# Design review: a nanobody against a clostridial L7Ae-family protein

The target was a ribosomal protein of the L7Ae/L30e/S12e/Gadd45 family from Clostridia. Its site comprised a short strand and the preceding loop, flanked by a helix rich in acidic residues and by the C-terminal helix and tail.

Target sequence: MNDRALGLLGIARRASALSLGHDAALSSVKEGRASVCILASDSSERLKDEFISLCEKTGGKTPAITLGCTMNDLGRCLGAKMTAVLTVNDGGFARKITELIREESNI

Starting nanobody (VHH): EVQLVESGGGVVQPGGSLRLSCAASGFTISDANMYWYRQAAGIERELIASIYDDGSTDYVDSVKGRFTISRDNSENTMYLQMNSLRAEDTGLYYCAKARGNLIIISSKDKKYAYWGQGTLVTVSS

Folding the sequences together gives this model.
Amino acid sequence: MNDRALGLLGIARRASALSLGHDAALSSVKEGRASVCILASDSSERLKDEFISLCEKTGGKTPAITLGCTMNDLGRCLGAKMTAVLTVNDGGFARKITELIREESNI
Amino acid sequence: EVQLVESGGGVVQPGGSLRLSCAASGFTISDANMYWYRQAAGIERELIASIYDDGSTDYVDSVKGRFTISRDNSENTMYLQMNSLRAEDTGLYYCAKARGNLIIISSKDKKYAYWGQGTLVTVSS
């Protein structure tokens, strides 16, 4: 995962546009506040299955993305404890973060 | 039931062209994130092109400018137009459909997609 995507996640957190952790992310997706759901690379299989299924039920309104970084690395970058799942709750942030993550996958 | 059937593979000379097809059933391709992967002998399957539900596309640098991903929603079929083929393009080509609206970025996420059986492309003089 590139530093530009992590940097923008940090900005989104300071703007109160993230939900961090299982319960906050679950609530955000269920209540229609989440624009994208992001899973750490080493999230458990059960957690990944839970959130991917949850996002499927939104009919495309909340896509899910897996990262190339670990729960520990993601937590450190955001100034938080280990973070297995988060949501981005602002459409503008979600689109730009998704673009940066896609750029990482292309090279 | 989701099914993907690739076709259009074959033997072609370097510099040649092929068009691969991925016929989809059990879902509407315009609602899905769809992908082409290839697998050369002894190498893990690699993502080469993506087409998203909003119509946007991504390509890896090694195929950019030579390959074009597209879809025909009336035929529920995705395509890969491959031009200027090189020996290193030889491999088994798979189409994939992400579960739900998942954006697939890594080969580690293979379990979260539906896959076709693959179609073989051989670039040889």

Residues are numbered sequentially along each chain, not by an antibody scheme. All structures and effects on binding came from computational prediction, and none was measured.

At the start, the binder's CDR3 supplied most of the interface. Its Leu102 and Ile103 lay along the target strand, while its Arg99, Lys111 and Tyr112 faced the acidic helix. CDR2 met target Arg102.

## 1. Y59P

In silico, Y59P in CDR2 left affinity for the target about the same. Tyrosine and proline alike only grazed target Asn106. Contacts appeared elsewhere, including a salt bridge from binder Asp54 to target Arg102, but brought no net benefit, and the starting design was kept.

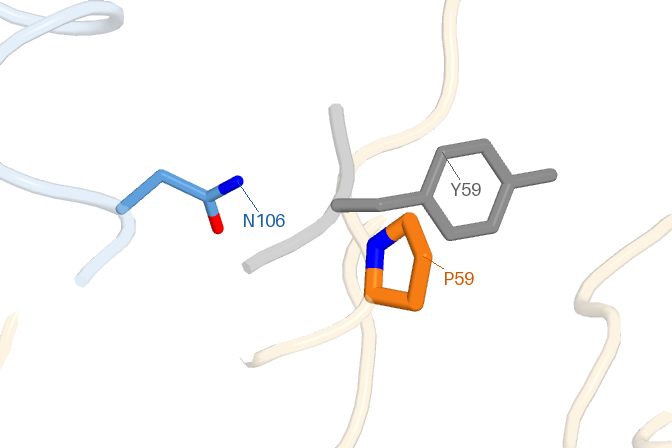
Y59P beside target Asn106, with the old side chain in gray, the new one in orange and the target residue in blue. In every panel, a dashed line is a polar contact in that particular model; a bond that most other predictions lack is treated as absent in the text.

## 2. D58G

For D58G in CDR2, the predicted direction of binding was upward. Binder Asp58 had formed a salt bridge with target Arg102, whereas glycine merely brushed target Asn106 and Ile107. These contacts did not explain the gain, though removing the side chain may have left room for the target's tail. This mutant became the best design so far.

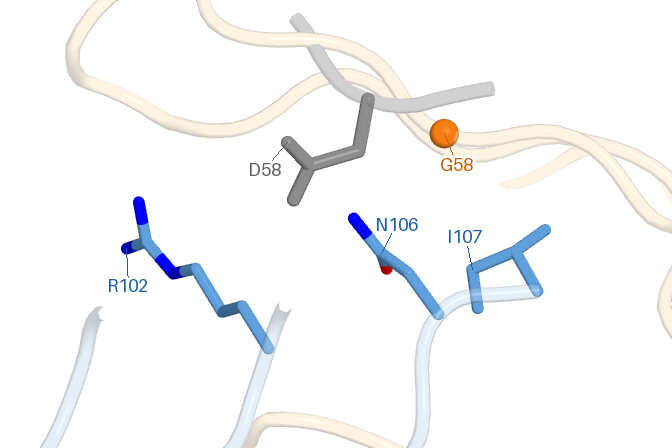
D58G with target Arg102, Asn106 and Ile107.

## 3. Y112K

All told, the Y112K mutant was predicted to bind more weakly than the best design so far. The CDR3 tyrosine had rested against target Lys48, Asp49 and Ile52 and hydrogen-bonded to Asp49. Lysine kept the Ile52 contact and paired with target Glu45, while binder Asp109 lost its hydrogen bond to target Thr66. A flexible charged chain apparently could not replace a broad ring on this helix.

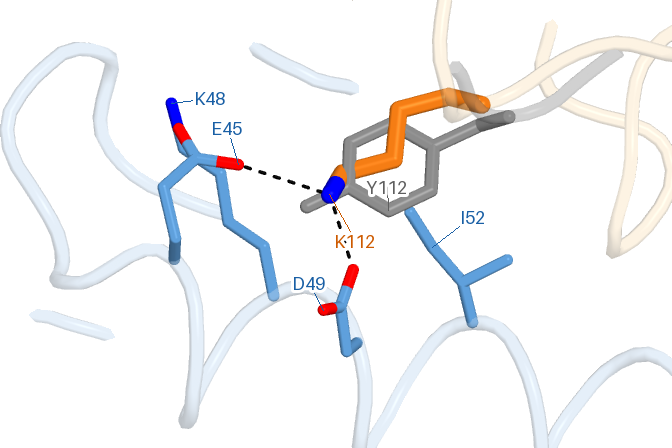
Y112K with target Glu45, Lys48, Asp49 and Ile52.

## 4. K111R

K111R in CDR3 left modelled binding essentially unchanged. Lysine had scarcely reached target Glu45 in the best design so far, whereas arginine formed salt bridges with target Glu45 and Asp49. Binder Tyr112 also gained a hydrogen bond to Glu45, but binder Asp109 lost its bond to target Thr66. Exposed ion pairs compete with water and may have added little here. The swap was not kept.

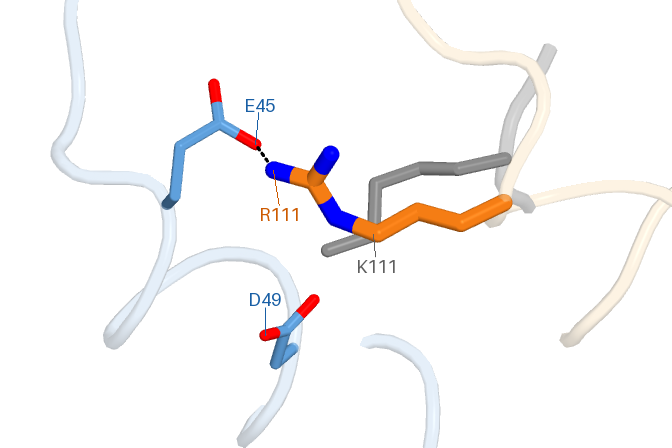
K111R facing target Glu45 and Asp49.

## 5. D109Y

In silico, D109Y lowered affinity. The CDR3 aspartate had made a salt bridge with target Lys48 and a hydrogen bond to target Thr66. Tyrosine still leaned on both residues but made neither polar interaction, suggesting that bulk was a poor substitute for the carboxylate.

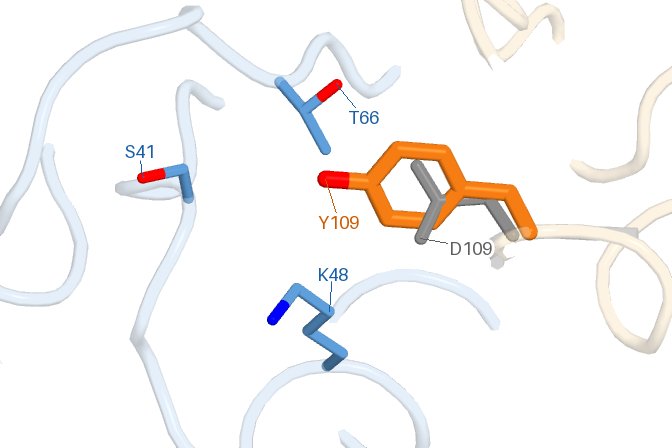
D109Y with target Ser41, Lys48 and Thr66.

## 6. G58F

With G58F, predicted binding moved downward. Glycine had lightly touched target Asn106 and Ile107, and the much larger phenylalanine managed only a glancing contact with Ile107. Nearby, binder Ser56 lost its hydrogen bond to target Arg102. The ring seemed to disturb CDR2 without finding a surface to cover.

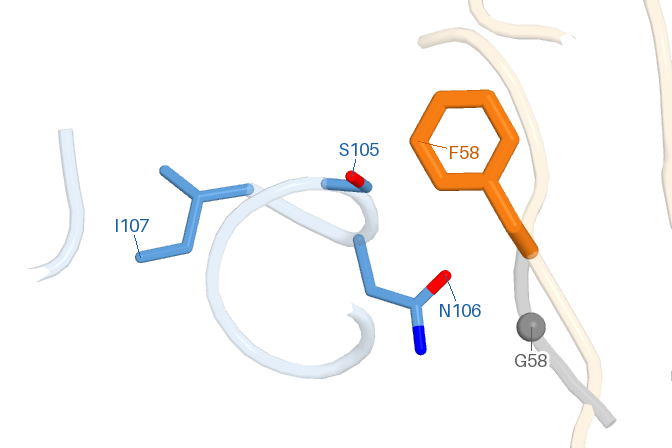
G58F near target Ser105, Asn106 and Ile107.

## 7. D109A

Overall, the D109A mutant was expected to bind more weakly. Alanine gave up the aspartate's links to target Lys48 and Thr66 and made no lasting contact of its own. New hydrogen bonds to the target backbone elsewhere did not compensate. Since a large and a small replacement both fared worse, the missing carboxylate was a likelier cause than size.

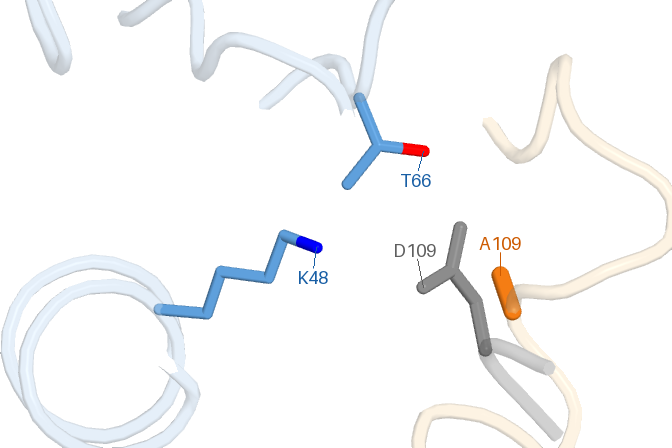
D109A with target Lys48 and Thr66.

## 8. Y112R

Y112R weakened computed binding. Like tyrosine, arginine lay against target Lys48 and Ile52, and it added salt bridges to target Glu45 and Asp49. However, binder Asp109 lost its bond to target Thr66 and sat near the like charge of Glu45. Taken with Y112K, this suggested that the ring suited the position better than a positive charge, despite the acidic surroundings.

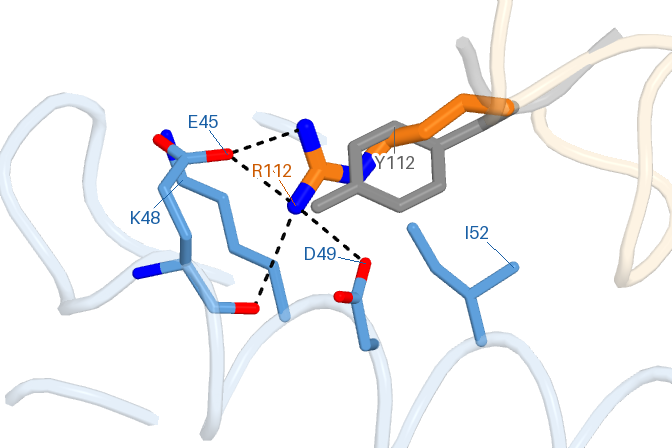
Y112R against target Glu45, Lys48, Asp49 and Ile52.

## 9. Y59I

In silico, Y59I made no appreciable difference to affinity. The tyrosine's faint contact with target Asn106 disappeared, and isoleucine found no consistent partner. As with proline, the result suggested that this side chain contributed little. The best design so far still carried D58G alone.

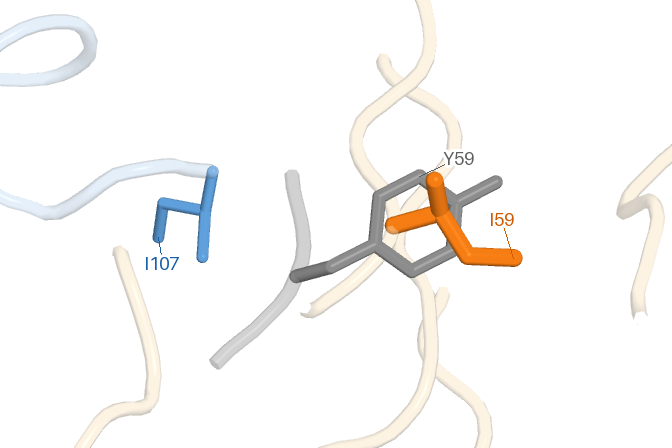
Y59I shown with target Ile107.

## 10. G58I

For G58I, the computed change in binding was downward. Isoleucine settled against target Arg102 and Asn106, making more contact than glycine had, but the binder's framework residue Leu47 lost touch with target Ile107. Filling this space may have interfered with the seating of the target's tail.

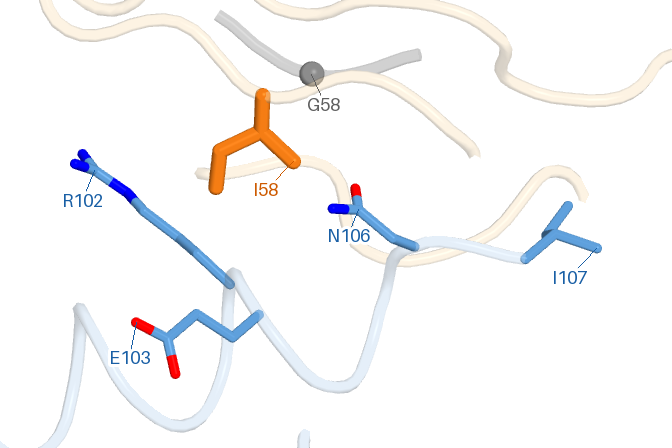
G58I with target Arg102, Glu103, Asn106 and Ile107.

## 11. L102Y

All told, the L102Y mutant was predicted to bind far more strongly. In CDR3, tyrosine preserved leucine's contacts with target Ile52, Ala64 and Ile65 and added a hydrogen bond to target Thr66, which binder Asp109 ceased to make. Elsewhere, binder Ser50 and Tyr52 closed onto target Ile107, and binder Asn101 bonded to the backbone of target Thr62.

Tyrosine probably suited this spot because it could cover a nonpolar patch and also satisfy a polar neighbor. L102Y joined D58G in the best design so far.

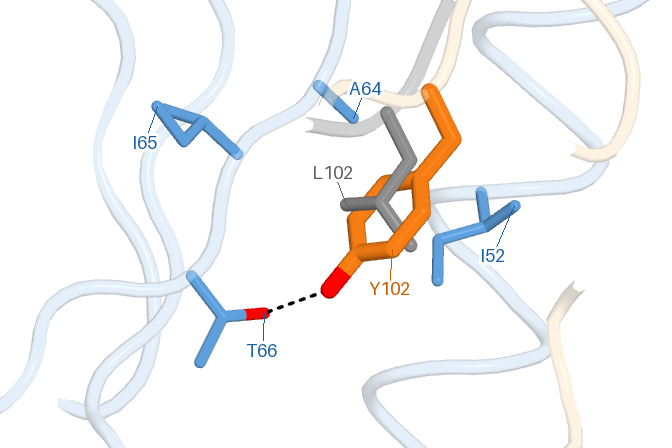
L102Y with target Ile52, Ala64, Ile65 and Thr66.

## 12. G58V

G58V greatly weakened predicted binding. Valine pressed on target Ile107, which glycine had only skimmed, while binder Ser50 and Tyr52 lost their hold on that residue, including a hydrogen bond from Tyr52 to its backbone. Even a small branched side chain appeared to keep the tail from better partners.

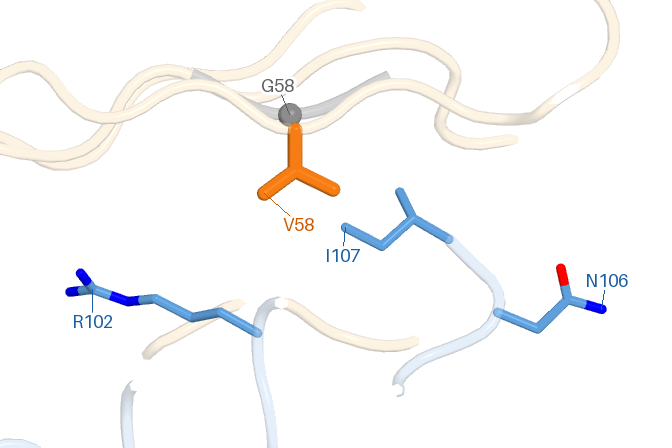
G58V beside target Arg102, Asn106 and Ile107.

## 13. N101I

In silico, N101I lowered affinity sharply. The CDR3 asparagine had nestled against target Gly60 and Pro63 and hydrogen-bonded to the backbone of target Thr62. Isoleucine, whose side chain cannot form that bond, contacted target Ile52 instead, and binder Tyr102 lost its packing against target Ile52 and Ala64. The amide had probably helped hold this stretch of CDR3 in position.

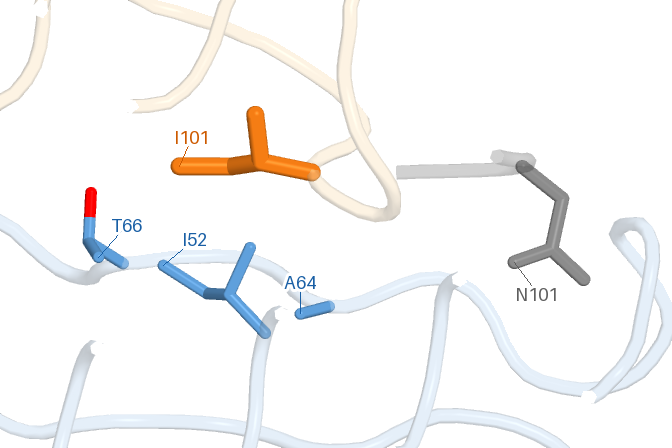
N101I with target Ile52, Ala64 and Thr66, the old binder superimposed on the new pose.

## 14. Y102E

With Y102E, modelled binding moved steeply downward. Glutamate retained contact with target Ala64 and Ile65 and a hydrogen bond to target Thr66, but no longer reached target Ile52. Binder Asn101 and Ile103 also lost contacts with the target loop. The hydrogen bond alone seemed insufficient, and a charge on this largely nonpolar patch may have carried its own cost.

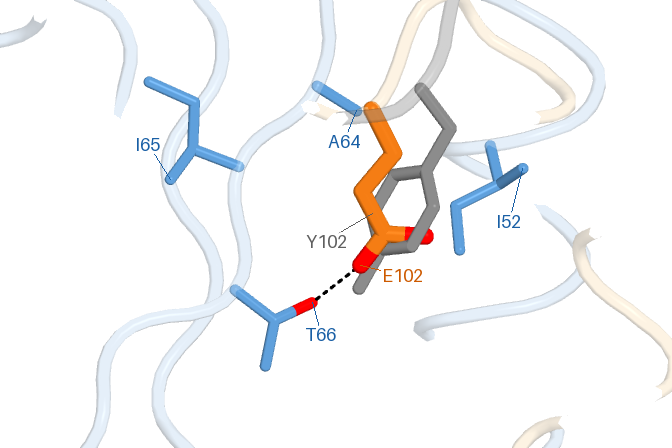
Y102E against target Ile52, Ala64, Ile65 and Thr66.

## 15. S56Y

On balance, the S56Y mutant was predicted to bind more strongly. The CDR2 serine had hydrogen-bonded to target Arg102. Tyrosine lay against that arginine instead, which also gained a salt bridge with binder Asp54. In CDR3, binder Ile105 gained contact with target Ile101, while binder Arg99 and Lys111 lost some packing. Aromatic rings often pair well with arginine, which may account for the improvement. S56Y was carried forward.

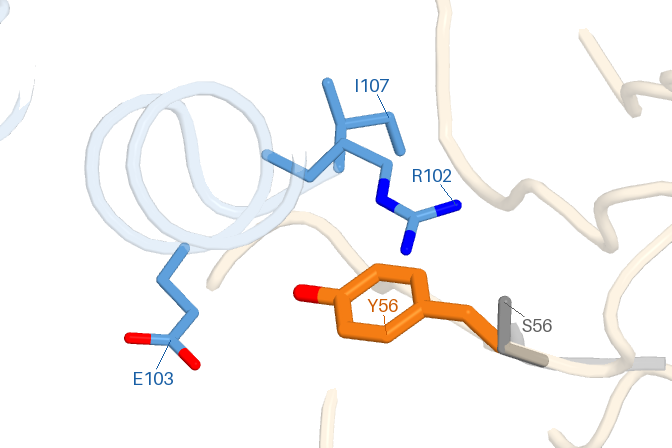
S56Y with target Arg102, Glu103 and Ile107.

## 16. Y102L

Y102L, a return to the starting residue, greatly weakened predicted binding. Leucine still contacted target Ile52, Ala64 and Ile65 but lacked the hydrogen bond to target Thr66, and binder Asn101, Ile103 and Ile105 each lost some packing. Tyrosine's advantage therefore held with S56Y present, and the swap was discarded.

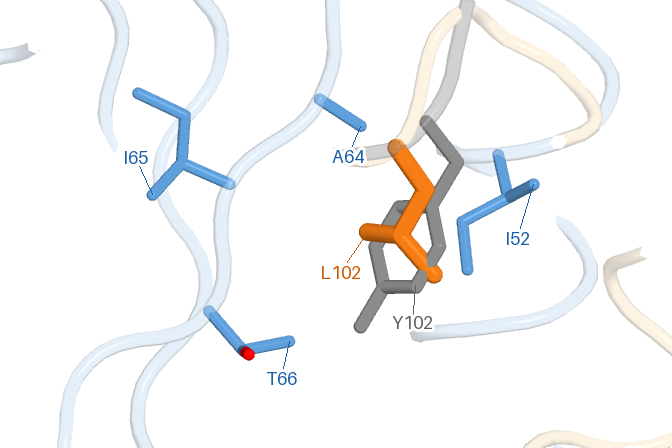
Y102L beside target Ile52, Ala64, Ile65 and Thr66.

## The resulting design

The best design overall came from mutant 15 and carried S56Y, D58G and L102Y. It was predicted to bind far better than the starting nanobody, and its interface was modelled with confidence.

Final sequence: EVQLVESGGGVVQPGGSLRLSCAASGFTISDANMYWYRQAAGIERELIASIYDDGYTGYVDSVKGRFTISRDNSENTMYLQMNSLRAEDTGLYYCAKARGNYIIISSKDKKYAYWGQGTLVTVSS

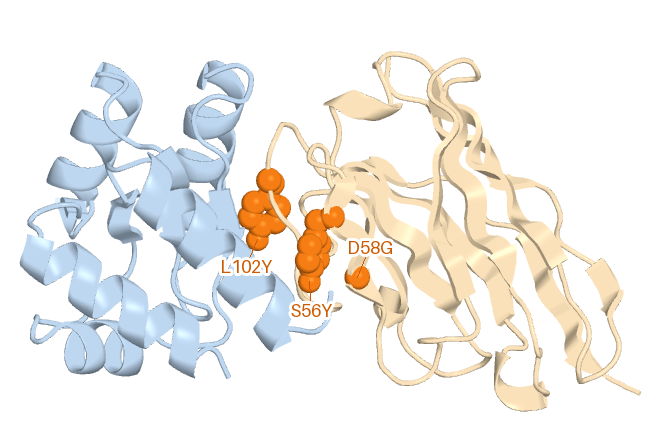
The whole final complex, with the target in pale blue, the binder in pale orange and the side chains changed from the start as orange spheres.

## What this target wants from a binder

Along the target strand, the predictions favored a side chain at binder position 102 that combined nonpolar coverage with a hydrogen bond to target Thr66. Tyrosine did both, and leucine and glutamate fell far short. Beside it, binder Asn101, bonded to the target loop, was strongly preferred over isoleucine. Binder Ile103 paired with the strand's backbone and binder Arg99 engaged target Ser53 and Glu56, though neither was varied.

On the acidic helix, the predictions favored tyrosine at binder position 112 over either lysine or arginine, and arginine at 111 added nothing. Binder Asp109 was preferred to alanine or tyrosine, but was tested only before L102Y and was not among the final contacts.

At the target's C-terminal end, the predictions favored tyrosine at binder position 56, against target Arg102, and glycine at binder position 58, probably so that binder Leu47, Ser50 and Tyr52 could cradle target Ile107. Binder position 59 tolerated both swaps tried. The changes to avoid in the binder, on these predictions, were adding a side chain at 58, replacing the amide at 101 with a hydrophobic group, and giving up the tyrosine at 102 or 112.